Mutating a minibinder against an Acinetobacter IraD/Gp25-like protein

The target was an IraD/Gp25-like domain-containing protein from Acinetobacter.

Target sequence: MMSRESGRELETEIDQIRQSIQDILTTPIGTRIMRREYGSLLPQLIDSPFNEITLLQLYAATATALLQWEDRITLNSVSINQIGRGSFELEIDCNVVDNNQQQSLSIPLNFGSTL

Starting binder sequence: SRRAALRRSAAAGRRLAEIAVANADDDVDETVRFRFEDRGQRVSVEITARQRKAPGGRLEFRFRADFENGPDRELDRELQEAILDALDDLRREQ

In silico complex, binder last:
């Protein structure tokens, strides 16, 4: 018999990981006083013209930031869709390190208005 | 060797980017595969780029490394960072 508490803890961990990923990807590098390298290059890239090179840069910035700052997962793939200007949807396939469970996370990213 | 594998990873990333750019208005489904040994273990790497013609565009990059002796998080990270570095070089050439 599976414990509902075990299932609840896993869902909470996944929610924490999703939130952490969103925070990492939307935090410009150099904005945290105590962790200046924390974050990603994504906020800098959203002002670039949308094209295939920018899409590949978004992938690379996403993958590098998650590999550096989110160590509860092993990253398998990233898919990036542009929904609108400055708005993206990421589909992230990963394994949760603690139990090797494969997860697919959909993470909306909205950098808001670029000033 | 690890050094040679990192260069192959970077080259694969750059090659897939060039294919996607050259086919901006079309579907792309390209995969680069290679294998190497690192400290006596076999490693297989597969890098895939998929691009679908759609409003707003859709691009998927998949990186997959199979390690004979189980996951190697450091080497996995190094292989993917080599891709990032190559794509940053390509961007700067623009």
């Amino acid at each position: 018999m599976m414990s509902r508490e075990s299932g609840r803890e896993l869902e909470t961990e996944i929610d924490q990981i999703r939130q952490s990923i969103q925070d990492i990807l939307t935090t410009p590098i150099g904005t945290r006083i105590m962790r200046r390298e924390y974050g990603s290059l994504l906020p800098q890239l959203i002002d670039s013209p949308f094209n295939e090179i920018t899409l590949l840069q978004l992938y690379a910035a996403t993958a590098t930031a998650l590999l550096q700052w989110e160590d509860r997962i092993t990253l398998n793939s990233v898919s990036i869709n542009q929904i609108g200007r400055g708005s993206f949807e990421l589909e992230i396939d990963c394994n949760v390190v603690d139990n090797n469970q494969q997860q697919s996370l959909s993470i909306p990213l909205n950098f808001g208005s670029t000033l | 060797s690890r050094r040679a594998a990192l260069r192959r990873s970077a080259a694969a990333g750059r090659r897939l980017a060039e294919i996607a750019v050259a086919n901006a208005d079309d579907d792309v489904d390209e995969t680069v595969r290679f294998r190497f040994e690192d400290r006596g273990q076999r490693v297989s790497v597969e890098i895939t780029a998929r691009q679908r013609k759609a409003p707003g565009g859709r691009l998927e990059f998949r990186f997959r490394a199979d390690f004979e002796n189980g996951p190697d998080r450091e080497l996995d990270r190094e292989l993917q960072e080599a891709i990032l570095d190559a794509l940053d070089d390509l961007r700067r050439e623009q």

None of these binders was made or tested, so every structure and binding effect here is a prediction.

With the binder mutations V21N+R58N+L84Q, the modelled complex seemed more loosely bound than the starting one. The binder's V21 had rested on target I53, its R58 had paired with target E91, and its L84 had covered target A60 and T64. The variant could not be placed reliably, but three neutral amides plausibly cost both hydrophobic contact and a charge pair.

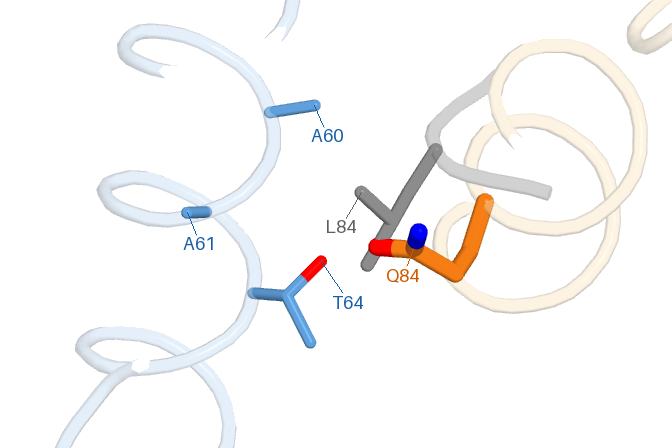
L84Q laid onto the starting pose near target A60, A61 and T64, with the old side chain gray, the new one orange and the target's residues blue. These views use one predicted model apiece and draw its polar contacts as dashes; some don't hold up in repeat predictions, and the text doesn't count them.

Next came R62Y, whose predicted binding was weaker than that of the parent, meaning the best design so far. On the binder's third strand, R62 had lain against target S77 and formed a salt bridge with target D93. No clear pose emerged, though tyrosine cannot supply that charge.

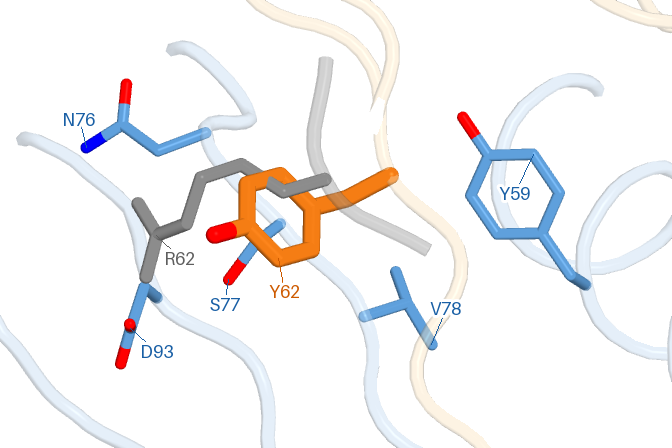
R62Y laid onto the parent's pose near target S77 and D93.

Predicted binding by the R91A variant far surpassed that of the parent, and it became the new parent. In the binder's second helix, alanine touched target Q57 just as arginine had. Elsewhere, binder R62 gained a hydrogen bond to target S77, and binder R73 moved from target D71 to V97. Removing a long side chain may have let the partners settle together.

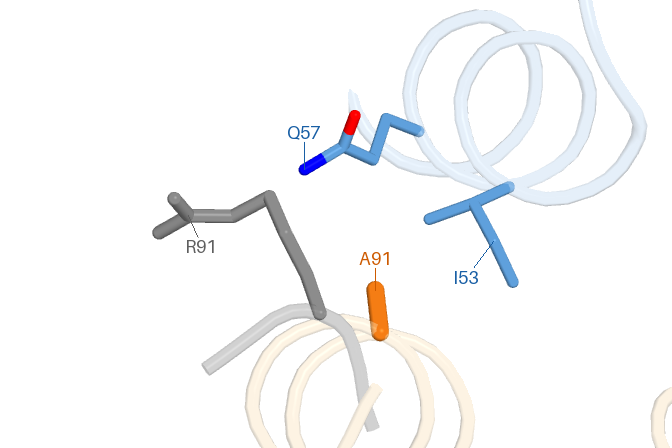
R91A beside target I53 and Q57.

With R58K+E60L+D88E, the modelled complex seemed more loosely bound. Lysine kept the salt bridge to target E91, and the new glutamate reached target I53. However, leucine gave up the contact with target S79, and binder R62 lost its bonds to target S77 and D93, which suggested a disturbed fit along the strand.

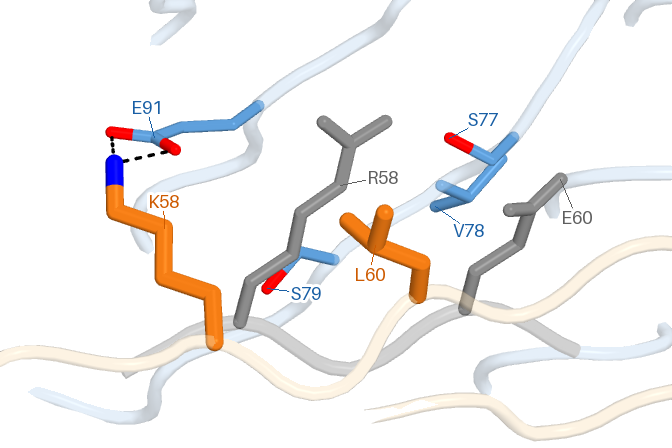
R58K+E60L near target S77, V78, S79 and E91, with the parent laid onto the new pose.

For V21F+F63Y+Q94V, predicted binding was much weaker than the parent's. Binder V21 and Q94 had both touched target I53, while binder F63 had made a backbone hydrogen bond with target N76. Crowding by the new phenylalanine was one possibility, but there was no dependable pose to examine.

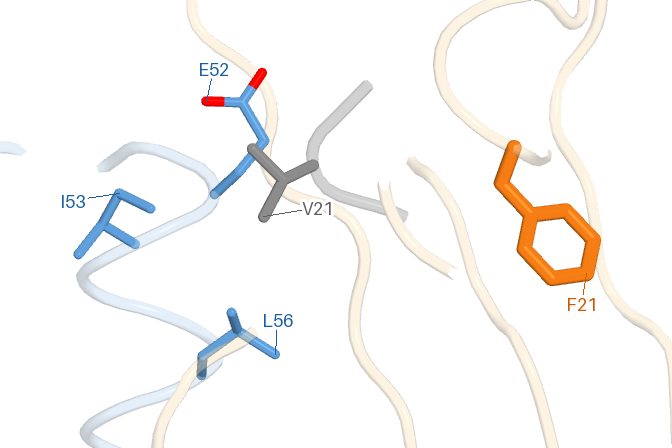
V21F laid onto the parent's pose near target E52, I53 and L56.

Computed binding by the L84A variant surpassed the parent's, and the mutation was carried forward. Leucine, in the second helix, had pressed against target Y59, A60, A63 and T64, whereas alanine only grazed that patch. Meanwhile, binder E81 reached target L67, and binder L87 and L90 met target L56. A smaller residue apparently helped the rest of the helix fit.

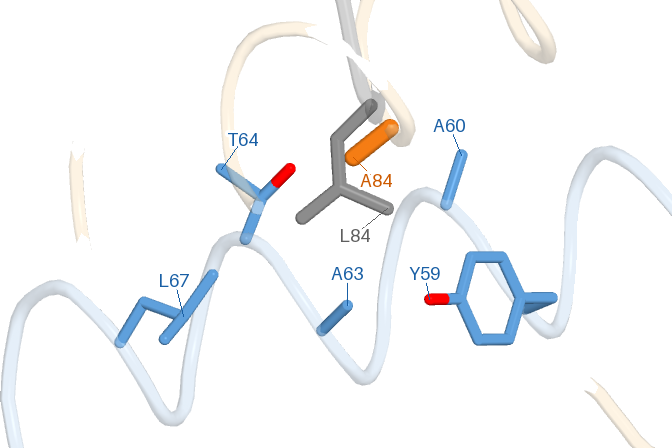
L84A facing target Y59, A60, A63 and T64.

With A84Y, the predicted complex seemed far more loosely bound. Alanine had sat lightly over target A60, A63 and T64. The variant had no convincing pose, and an aromatic ring probably lacked room between the two helices.

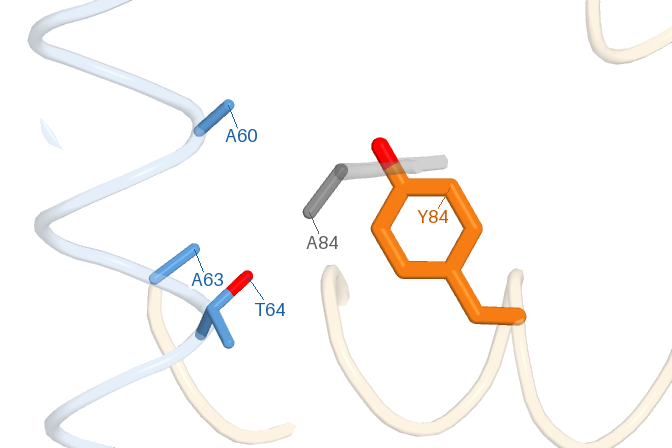
A84Y laid onto the parent's pose near target A60, A63 and T64.

The next step was R77F+A84W+Q94V, and its expected binding was much weaker than the parent's. Binder R77 had leaned on target L67, and binder Q94 on target I53. The variant's placement was uncertain. Tryptophan at binder position 84 fitted the crowding explanation, although the other mutations could have contributed.

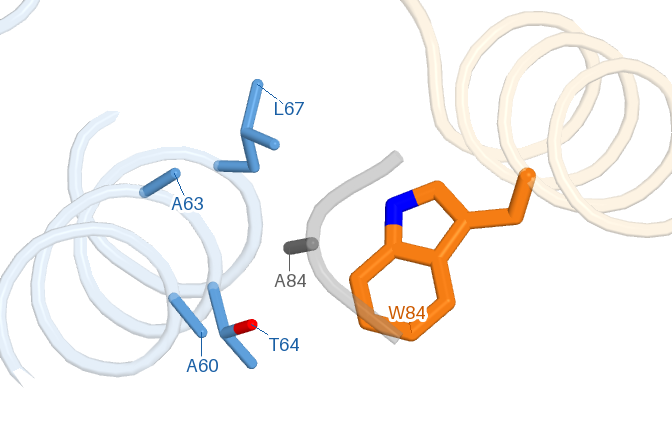
A84W laid onto the parent's pose near target A60, A63, T64 and L67.

Predicted binding by L59K+A84L+L87K trailed the parent's by a wide margin. Binder L59 had nestled against target L55, and binder L87 against target L56 and Y59. No reliable pose remained. Burying lysines on this hydrophobic surface would likely be costly, on top of restoring bulk at binder position 84.

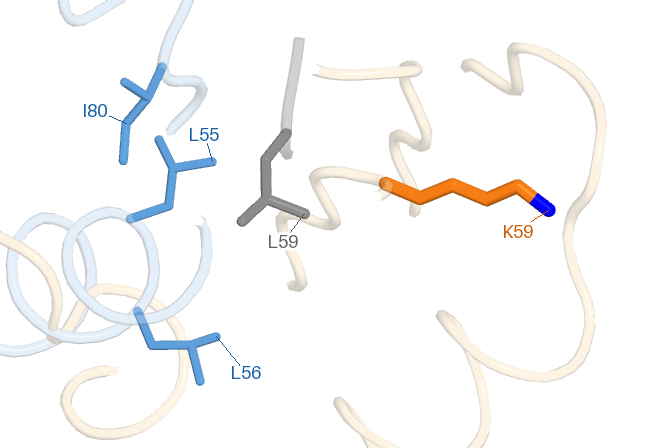
L59K laid onto the parent's pose near target L55, L56 and I80.

With A91L, the modelled complex seemed more loosely bound. Leucine kept alanine's contact with target Q57 and added target I53 and L56. Yet binder V21 lost target E52, binder L87 lost target L56, and binder R62 lost its hydrogen bond to target S77. As with arginine, a larger residue here appeared to compromise the fit elsewhere.

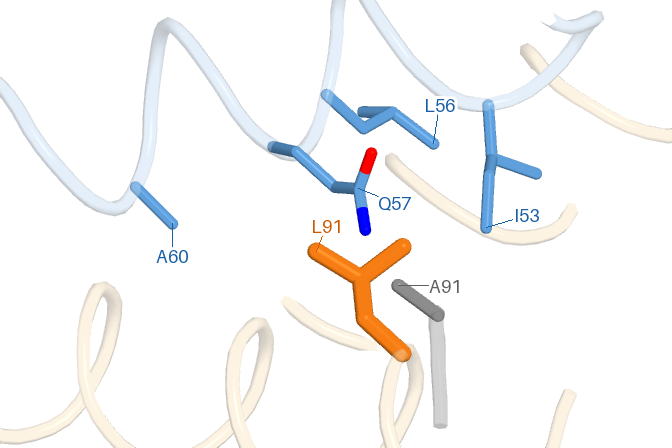
A91L among target I53, L56, Q57 and A60.

For Q80S+A84L+D88S, computed binding was much weaker than the parent's. Binder Q80 had touched target L67 and hydrogen-bonded to the backbone of target L75, while binder D88 had only brushed target A60. Serine was probably too short to keep that bond, but with leucine back and no clear pose, the causes could not be separated.

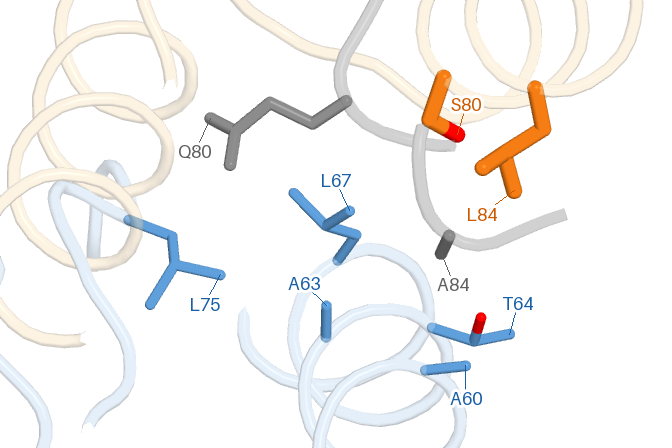
Q80S+A84L laid onto the parent's pose near target A60, T64, L67 and L75.

Predicted binding by G57T+E81L+L87I surpassed the parent's, and all three mutations were kept. In a binder loop, threonine traded glycine's backbone bond with target Q82 for a hydrogen bond to target N81. In the second helix, leucine covered target T64 as well as L67, and isoleucine stayed on target L56 and Y59. Binder L59 also gained target L56, although binder V21 lost some packing and binder R58 its salt bridge. Better hydrophobic coverage may have helped, but no mutation was tried alone.

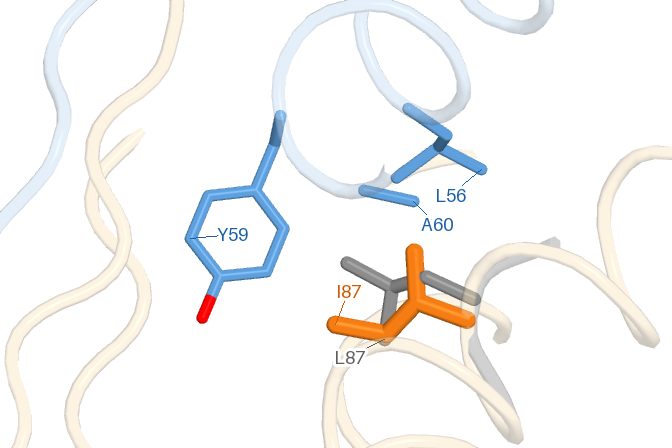
L87I beside target L56, Y59 and A60.

With T57G+F61M+A84L, the modelled complex seemed far more loosely bound. Glycine lost the bond to target N81, and methionine kept target Y59 and V78 but lost target L56. The binder adopted a different pose, with its L84 against target L41, L45, Q57 and A61, so the effect went beyond any single contact.

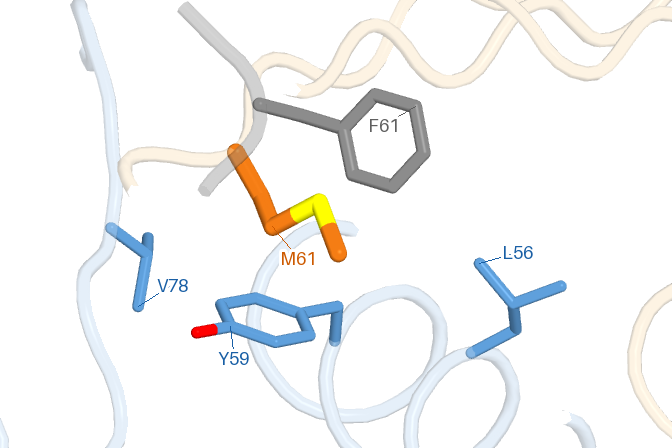
F61M with target L56, Y59 and V78.

Then came A24P+T57G+E68R, whose predicted binding was much weaker than the parent's. All three mutations lay in binder loops. Proline lost alanine's contact with target E52, glycine again lost target N81, and binder position 68 made no lasting contact before or after. The pose shifted and binder R62 lost its bonds to target S77 and D93, suggesting that loop changes could unsettle the strand.

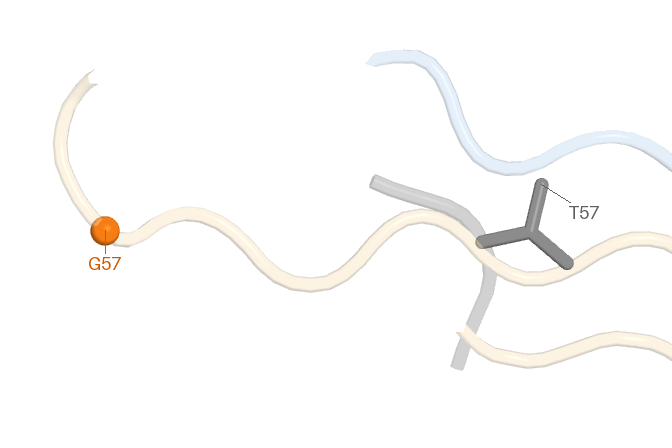
T57G, with the parent laid onto the new pose.

Expected binding by R58M+F61I+R62Y resembled that of the parent, which was retained. Methionine left target F88 and spread over target F50, L55, I80, N81 and Q82. Isoleucine lost target L56, and tyrosine replaced arginine's polar bonds with packing on target N76 and S77. Backbone bonds to target V78 and I80 survived, and the side-chain gains and losses may have cancelled.

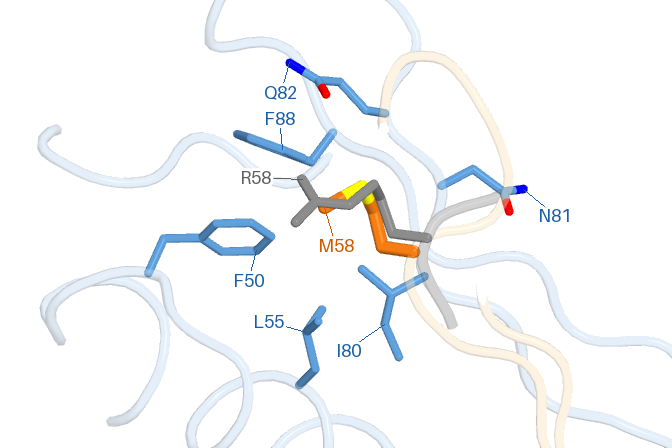
R58M among target F50, L55, I80, N81, Q82 and F88.

With A17W+P55S+Q80G, the modelled complex seemed more loosely bound. Tryptophan, in the binder's first helix, added target L55 and Y59 to alanine's contact with target L56, while serine lost a faint touch on target Q82. Glycine dropped the bond to target L75, and binder V21 and F61 lost packing. Either the large ring or glycine's poor suitability for helices could also have played a part.

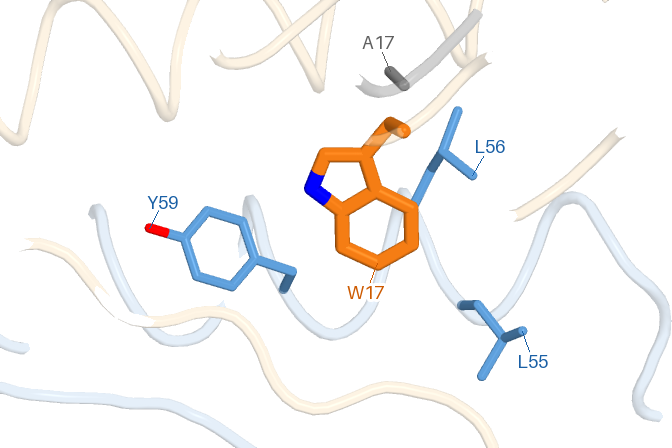
A17W beside target L55, L56 and Y59.

For V21I, predicted binding was on par with the parent's, so valine stayed. Isoleucine kept target I53 and added target L56, and binder A91 regained target Q57. This first-helix site apparently had room for another carbon, but the added contacts brought no clear benefit.

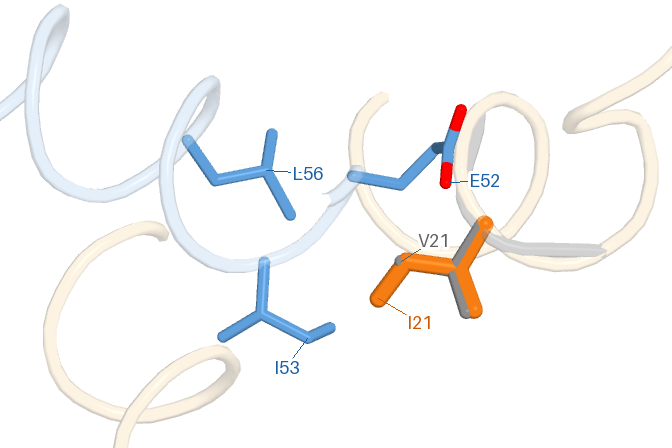
V21I beside target E52, I53 and L56.

Computed binding by the Q80V variant fell far behind the parent's. Glutamine had lain against target L67 while bonding to the backbone of target L75. The variant gave no trustworthy pose. Valine's side chain cannot make that bond, and its loss would also fit the serine and glycine results.

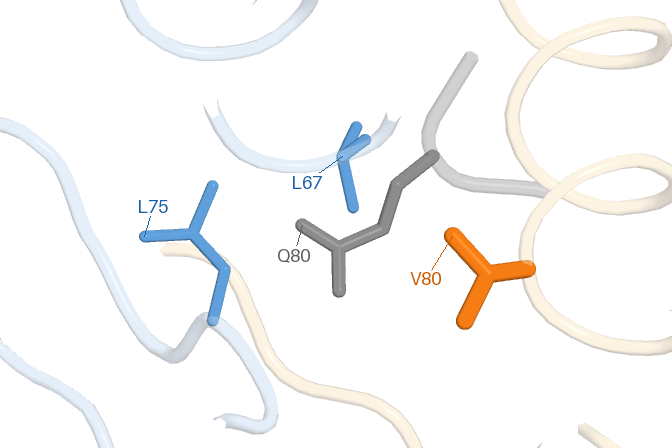
Q80V laid onto the parent's pose near target L67 and L75.

The best design in the series carried G57T+E81L+L84A+L87I+R91A. It had a confidently modelled interface and was predicted to bind far better than the start.

Final binder sequence: SRRAALRRSAAAGRRLAEIAVANADDDVDETVRFRFEDRGQRVSVEITARQRKAPGTRLEFRFRADFENGPDRELDRELQLAIADAIDDLAREQ

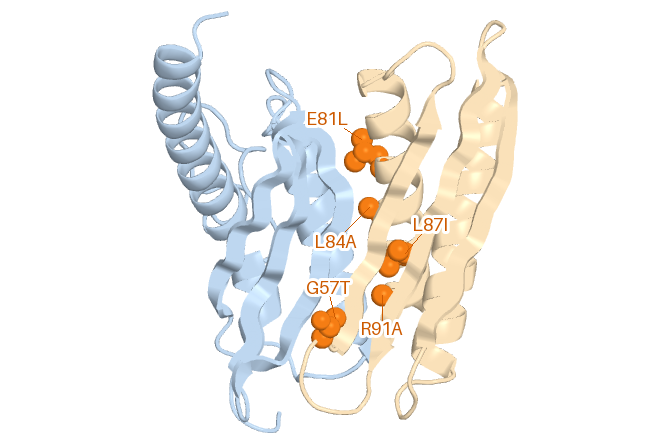
The whole final complex, with the target pale blue, the binder pale orange and the side chains that differ from the start as orange spheres.

So what did this target want? The predictions favored a binder strand, residues 58 to 63, paired through its backbone with target N76, V78 and I80. From that strand, hydrophobic L59 and F61 covered target L55, L56 and Y59, and the binder's positively charged R62 reached target S77 and D93. On the binder's second helix, they favored glutamine at 80 for the backbone of target L75, and alanine at 84 and 91, the clearest single-mutation lessons. Hydrophobic residues at binder positions 81 and 87, with threonine at 57, were favored as a group.

The predictions argued against bulk at binder positions 84 and 91, especially aromatics at 84, against lysines facing the hydrophobic patch around target L56, and against giving up the polar bonds of binder R62 or Q80 without compensation. A side chain that touched more of the target was often no better, and the fit of the whole interface appeared to matter more.